Mutations in a nanobody designed against a CarD-like protein from Chloroflexota

The starting design was a 116-residue nanobody (VHH), modelled with all three CDR loops resting on a CarD-like/TRCF RNAP-interacting domain-containing protein from Chloroflexota. All structures, and all gains, losses and ties in binding, were computed estimates rather than measurements.

Target sequence: MLASLPAFTEGDWIVHRQYGIGQIKKREEKTISGRCEEYYRVQTPDSVVWLPVNKLDQSWFRPIATPTDFHEAINILQKPPNQMDANFMNRKDRINRVQTENSIPAIAQLIRDLCGRRSHKSLSDTEQRALRHLTERFIAEWSVSTNIDISMARNQFNGFINGTQRQLIN

Starting nanobody, numbered sequentially and not by an antibody scheme: EVQLVESGGGLVQAGGSLGLSCSASGLTISFRSMGWYRQAPGKQREFVARINLKGRPTYADTVKGRFTISRDNAKNTVYLQMNSLKPEDTAVYYCSSESLTGDEYWGQGTLVTVSS

In CDR1, Phe31 lay against a patch of the target, mostly on strands, formed by Trp13, Ile21, Gly22, Gln43, Thr44 and Pro45. In CDR2, Leu53 and Lys54 covered target Trp13 and the helical residue Val144, Asn52 and Arg56 hydrogen-bonded to target Asn147 in the following loop, and Arg50 formed a salt bridge with target Asp149. In CDR3, Glu98 paired with target Arg154, and Leu100 rested on target Ala140 and Ile150.

Trial 1 combined F31Y and S99Y, which weakened the predicted interaction relative to the starting design, the first incumbent. Both added a phenol ring, one replacing the well-packed Phe31 and the other a serine that only grazed target Ile150 and Arg154. The variant could not be placed reliably, so its contacts offered no explanation.

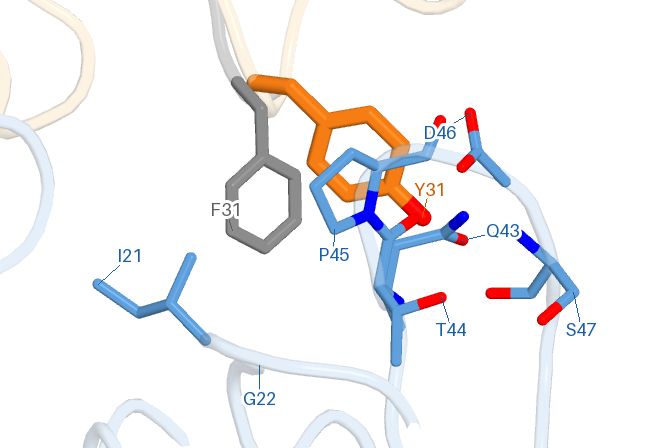
F31Y laid onto the earlier pose near target Ile21, Gln43 and Pro45, with the old side chain gray, the new one orange and target residues blue. Throughout, dashed lines are the polar contacts of just the one model drawn; only those that persist from model to model count as bonds in the text.

In trial 2, after F31N and G102S, predicted binding deteriorated. A small amide would cover less of target Trp13 and Pro45 than the phenyl ring had, while Gly102 in CDR3 had merely brushed target Arg154. Lost packing was a plausible cause, but no dependable pose emerged to support it.

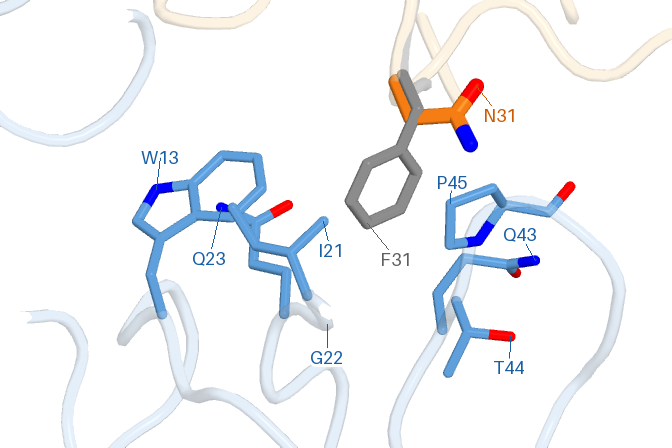
F31N laid onto the earlier pose beside target Trp13, Ile21 and Pro45.

With F31Y and E98K, in trial 3, binding was expected to be poorer. Lysine put a positive charge where Glu98 had paired with target Arg154, which may have caused repulsion. The new geometry was uncertain, however, and the effects of the two mutations could not be separated.

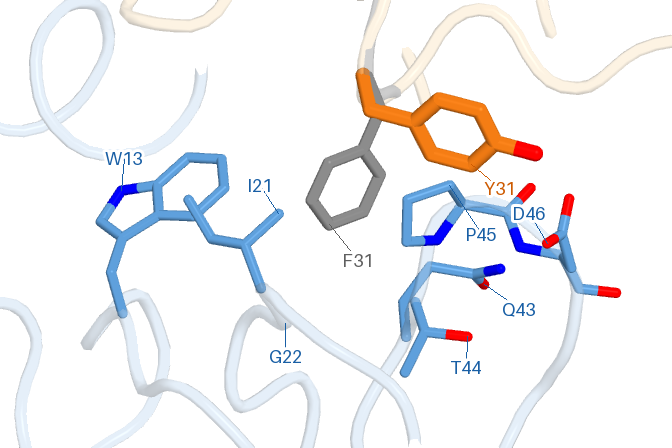
F31Y superposed on the earlier pose among target Trp13, Gln43 and Pro45.

Relative to the incumbent, T58N and E104R in trial 4 made the predicted interaction stronger. Position 58 in CDR2 remained at the fringe of target Asp149. In CDR3, Glu104 had made no steady contact, whereas Arg104 just reached target Ser151, and elsewhere binder Ser33 gained a hydrogen bond to target Asp149. A more positive binder surface may have suited that aspartate, although the direct contacts explained little. Both mutations were carried forward.

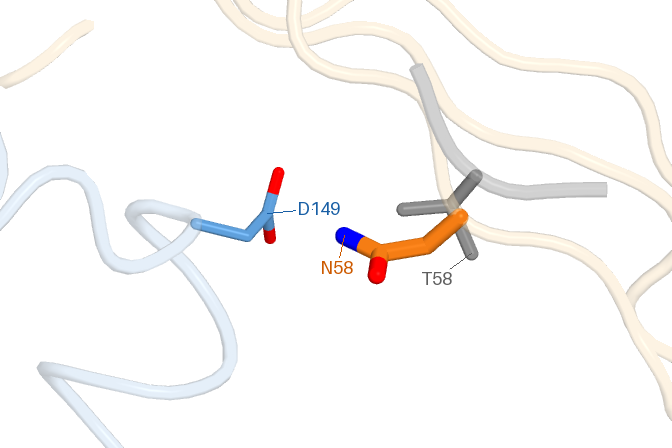
T58N beside target Asp149.

After L100Y and T101E in trial 5, computed binding deteriorated sharply. Leu100 had fitted against target Ala140 and Ile150, and Thr101 had lain at the edge of target Glu136 and Arg154. Tyrosine may have been too bulky, or glutamate unwelcome near Glu136, but the complex was too poorly defined to tell.

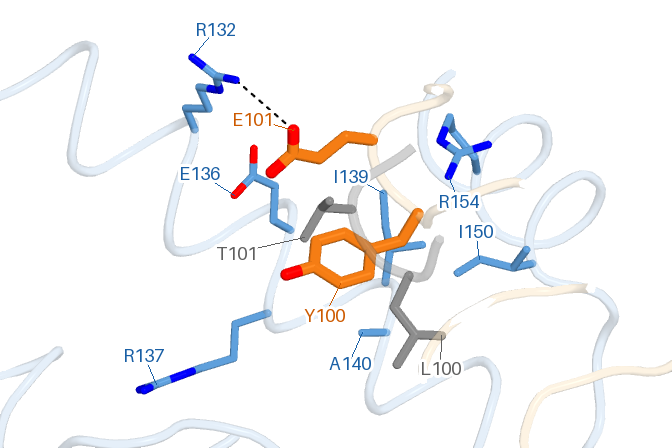
L100Y and T101E with target Glu136, Ala140, Ile150 and Arg154.

When E98Y and G102Y were made in trial 6, binding was predicted to be much poorer. The first removed the carboxylate that paired with target Arg154, and the second put a large ring on a glycine near the same arginine. No reliable pose was found, leaving lost charge pairing and crowding both possible.

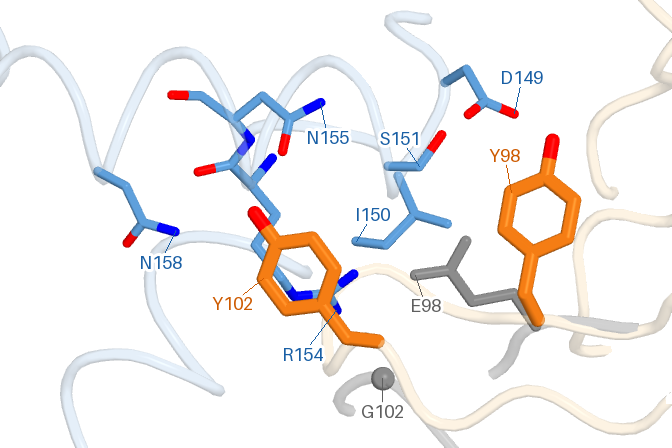
E98Y and G102Y laid onto the earlier pose near target Ile150, Ser151 and Arg154.

Trial 7 introduced K54L and T101Q, which made the modelled interaction far stronger than the incumbent's. Leu54 lacked the hydrogen bond that Lys54 had made to the backbone of target Val144, but it kept the packing against Trp13 and Val144 and also reached target Ile64. This nonpolar patch probably suited leucine better than a charged residue. Gln101 used its backbone to hydrogen-bond to target Arg154, which threonine had scarcely met.

The pose also shifted. Binder Asn52 moved its hydrogen bond from target Asn147 to the Val144 backbone, the backbone of binder Arg56 bonded to Asn147, and target Asp149 lost its hydrogen bond from Ser33 and its packing from Arg50. Neither mutation could be credited alone, and both were kept.

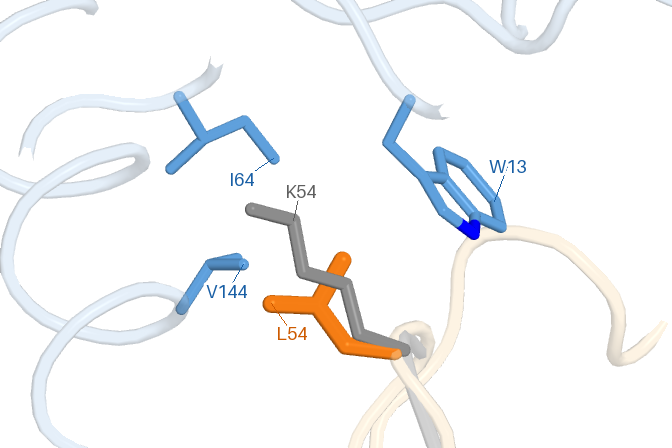
K54L with target Trp13, Ile64 and Val144, the old binder laid onto the new pose.

In trial 8, predicted binding after S99G remained comparable. Serine and glycine each only skimmed target Ile150, suggesting that the hydroxyl contributed little. The incumbent was retained.

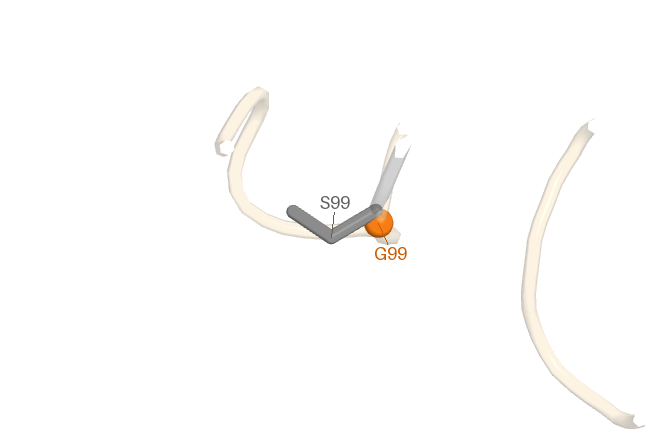
S99G, with no target residue close enough to be drawn.

With F31Y and R50K, in trial 9, binding was expected to be far poorer. Tyr31 gained a hydrogen bond to the backbone of target Gln43 but lost phenylalanine's contact with Ile21 and Gly22. Lys50 preserved the salt bridge to target Asp149 and leaned on Asn147. The hydroxyl may have drawn the ring off part of its patch, although a cost from R50K could not be excluded.

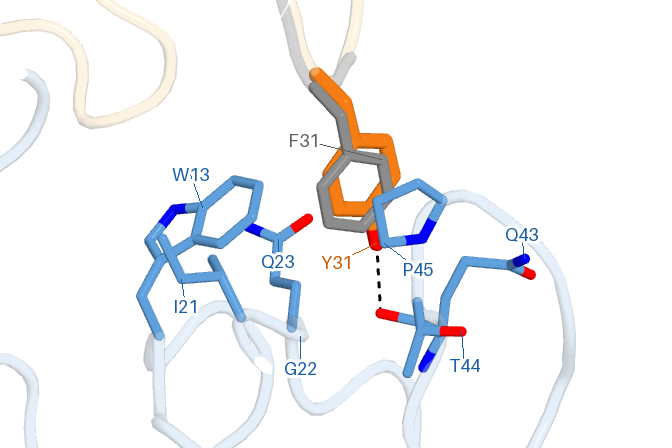
F31Y among target Trp13, Ile21, Gly22 and Gln43.

Relative to the incumbent, F31L and Q101D in trial 10 made the predicted interaction much weaker. Leucine kept position 31 nonpolar but lacked the flat ring that had spanned the patch around target Trp13. Aspartate added a charge where the binder backbone had bonded to target Arg154. Without a trustworthy pose, the cause stayed unresolved.

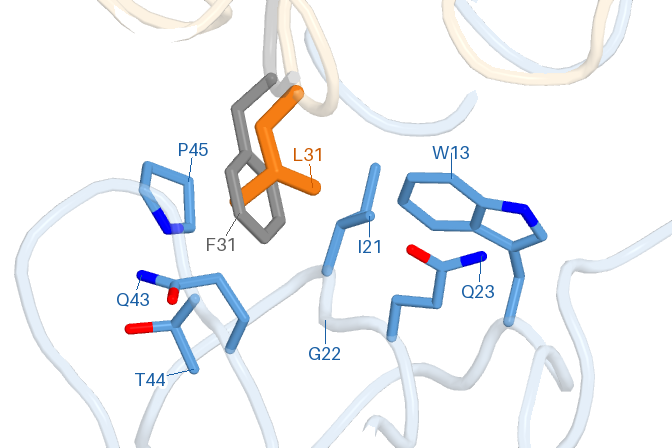
F31L near target Trp13, Ile21 and Pro45.

After F31W and G102S in trial 11, modelled binding deteriorated. Trp31 touched the same target residues as phenylalanine, and Ser102 added a hydrogen bond to target Arg154, but binder Leu54 lost contact with target Ile64. The larger ring may have nudged CDR2 away, though the serine's part was not isolated.

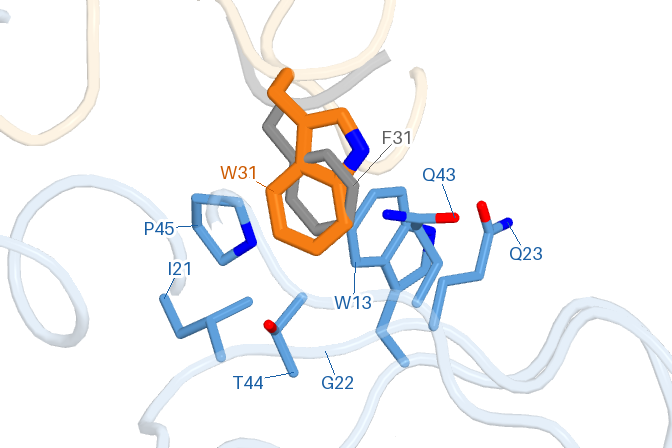
F31W against target Trp13, Ile21, Gln43 and Pro45.

When R56L and E98H were made in trial 12, binding was predicted to be comparable. Leu56 traded hydrogen bonds with target Ser145 and Asn147 for packing against Asn147. In the incumbent's shifted pose, Glu98 sat near the like charge of target Asp149; histidine removed that charge and still contacted Ile150, though without the hydrogen bond to its backbone. Binder Arg50 lost its salt bridge. Gains and losses may have cancelled, and neither mutation was kept.

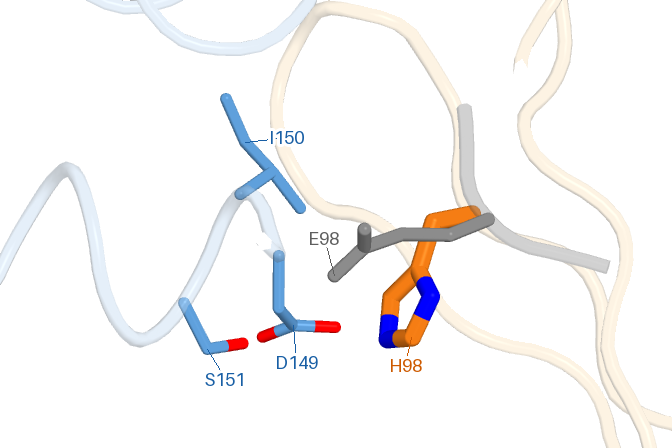
E98H beside target Asp149, Ile150 and Ser151.

Trial 13 tested F31Q alone, which left the computed interaction far weaker than the incumbent's. Glutamine still touched target Trp13 and Gln43 and hydrogen-bonded to the Gln43 backbone, but it gave up Ile21, Gly22, Thr44 and Pro45. The new polar bond apparently could not repay the loss of the ring's broad packing.

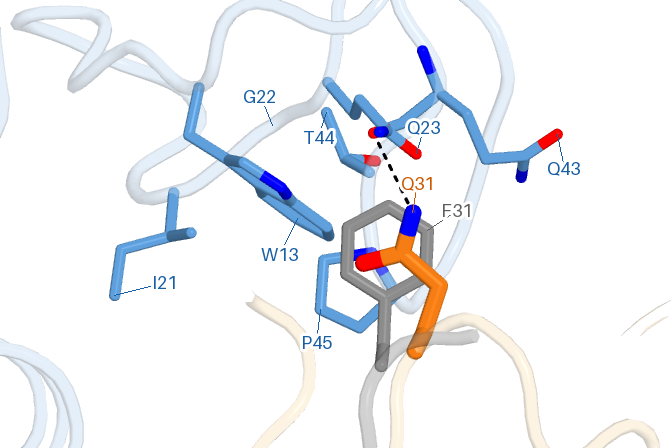
F31Q with target Trp13, Ile21, Gln43 and Pro45.

In trial 14, predicted binding after S30D stayed about the same. This CDR1 serine had hardly met target Trp13, whereas aspartate formed a salt bridge with target Lys25. Ion pairs at the rim of an interface compete with water, which may explain the lack of benefit. The mutation was not adopted.

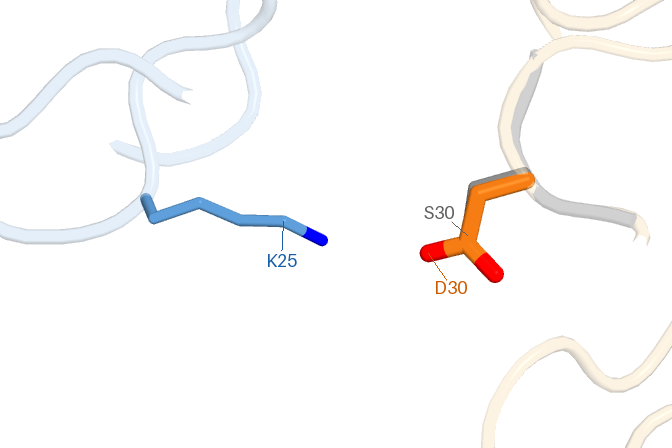
S30D beside target Lys25.

With N52H, in trial 15, binding was expected to be much poorer. Asn52 had hydrogen-bonded to the backbone of target Val144 while nestling against Asn147. The bulkier imidazole probably could not reproduce that fit, although the variant's own placement was uncertain.

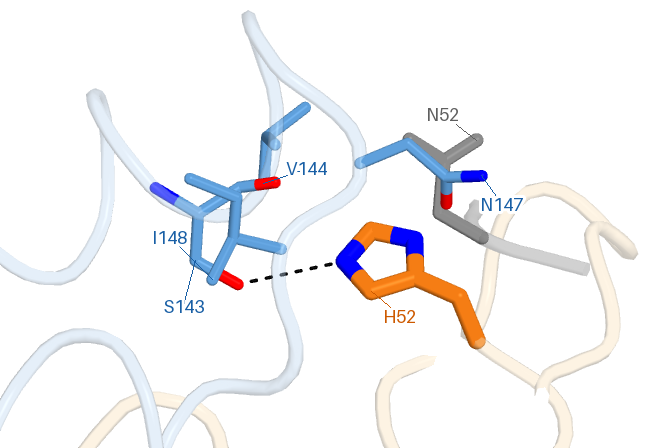
N52H near target Ser143, Val144, Asn147 and Ile148.

Relative to the incumbent, L53I and P57I in trial 16 made the predicted interaction neither stronger nor weaker. Ile53 covered target Trp13 and Val144 as leucine had, while Ile57 lost proline's backbone hydrogen bond to target Asn147. Binder Leu54 slipped off target Ile64, but new packing by binder Arg50 and Arg56 may have compensated. The incumbent stood.

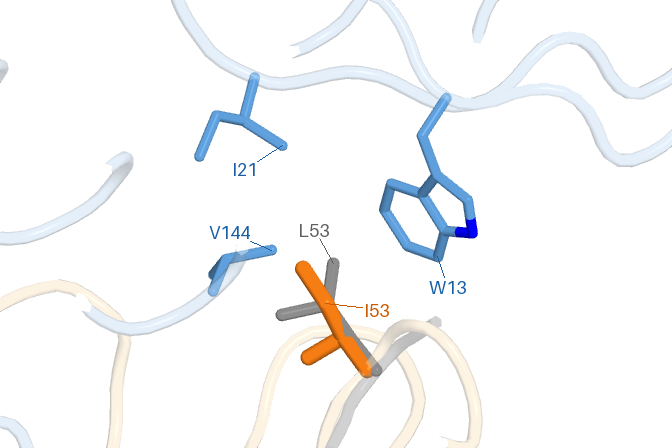
L53I against target Trp13, Ile21 and Val144.

After E98F in trial 17, predicted binding improved. Phenylalanine gave up glutamate's hydrogen bond to the backbone of target Ile150 but lay against both Asp149 and Ile150, probably relieving charge repulsion while adding packing. Binder Arg50 exchanged its salt bridge for hydrogen bonding to target Asn147. The mutation was kept. Tyrosine and histidine had brought no gain here, but each had come with a second mutation, and tyrosine had been tried before the pose shifted.

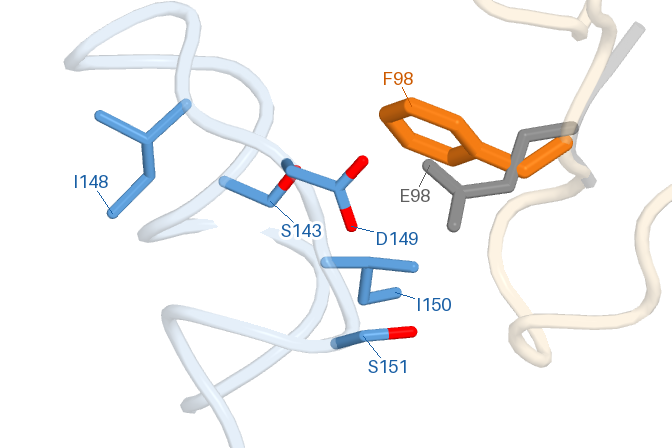
E98F with target Ile148, Asp149 and Ile150.

The best design overall carried K54L, T58N, E98F, T101Q and E104R, and was predicted to bind far better than the start.

Final sequence: EVQLVESGGGLVQAGGSLGLSCSASGLTISFRSMGWYRQAPGKQREFVARINLLGRPNYADTVKGRFTISRDNAKNTVYLQMNSLKPEDTAVYYCSSFSLQGDRYWGQGTLVTVSS

Its interface was modelled with confidence. Target Asp149 now took a salt bridge from binder Arg104 and a hydrogen bond from framework Tyr37. Binder Asn58 bonded to the backbone of target Asn147, and binder Leu100 rested on target Ile21 and Ala140.

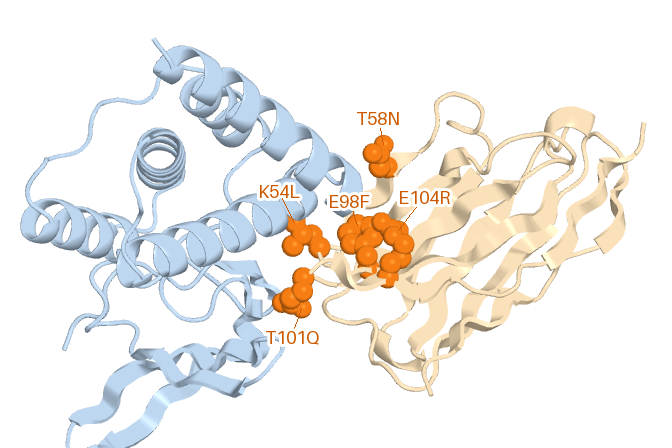
The final complex, with the target pale blue, the binder pale orange and side chains that differ from the start as orange spheres.

Overall, the predictions favored a binder that covered the target's nonpolar surface around Trp13 and Val144, with phenylalanine at position 31, leucine or isoleucine at 53 and leucine at 54. They favored a compact amide at 52, hydrogen bonds from CDR2 to target Asn147, and leucine at 100 against target Ala140. Near target Asp149 they preferred phenylalanine to an acid at 98, with arginine at 104 supplying the countercharge. Support for Leu54, Asn58, Gln101 and Arg104 came only from paired mutations, while S30D and S99G made little difference. The changes to avoid, on these predictions, were histidine at 52, the pairs that put tyrosine into CDR3, and replacement of Phe31, since every variant that lacked it fared worse.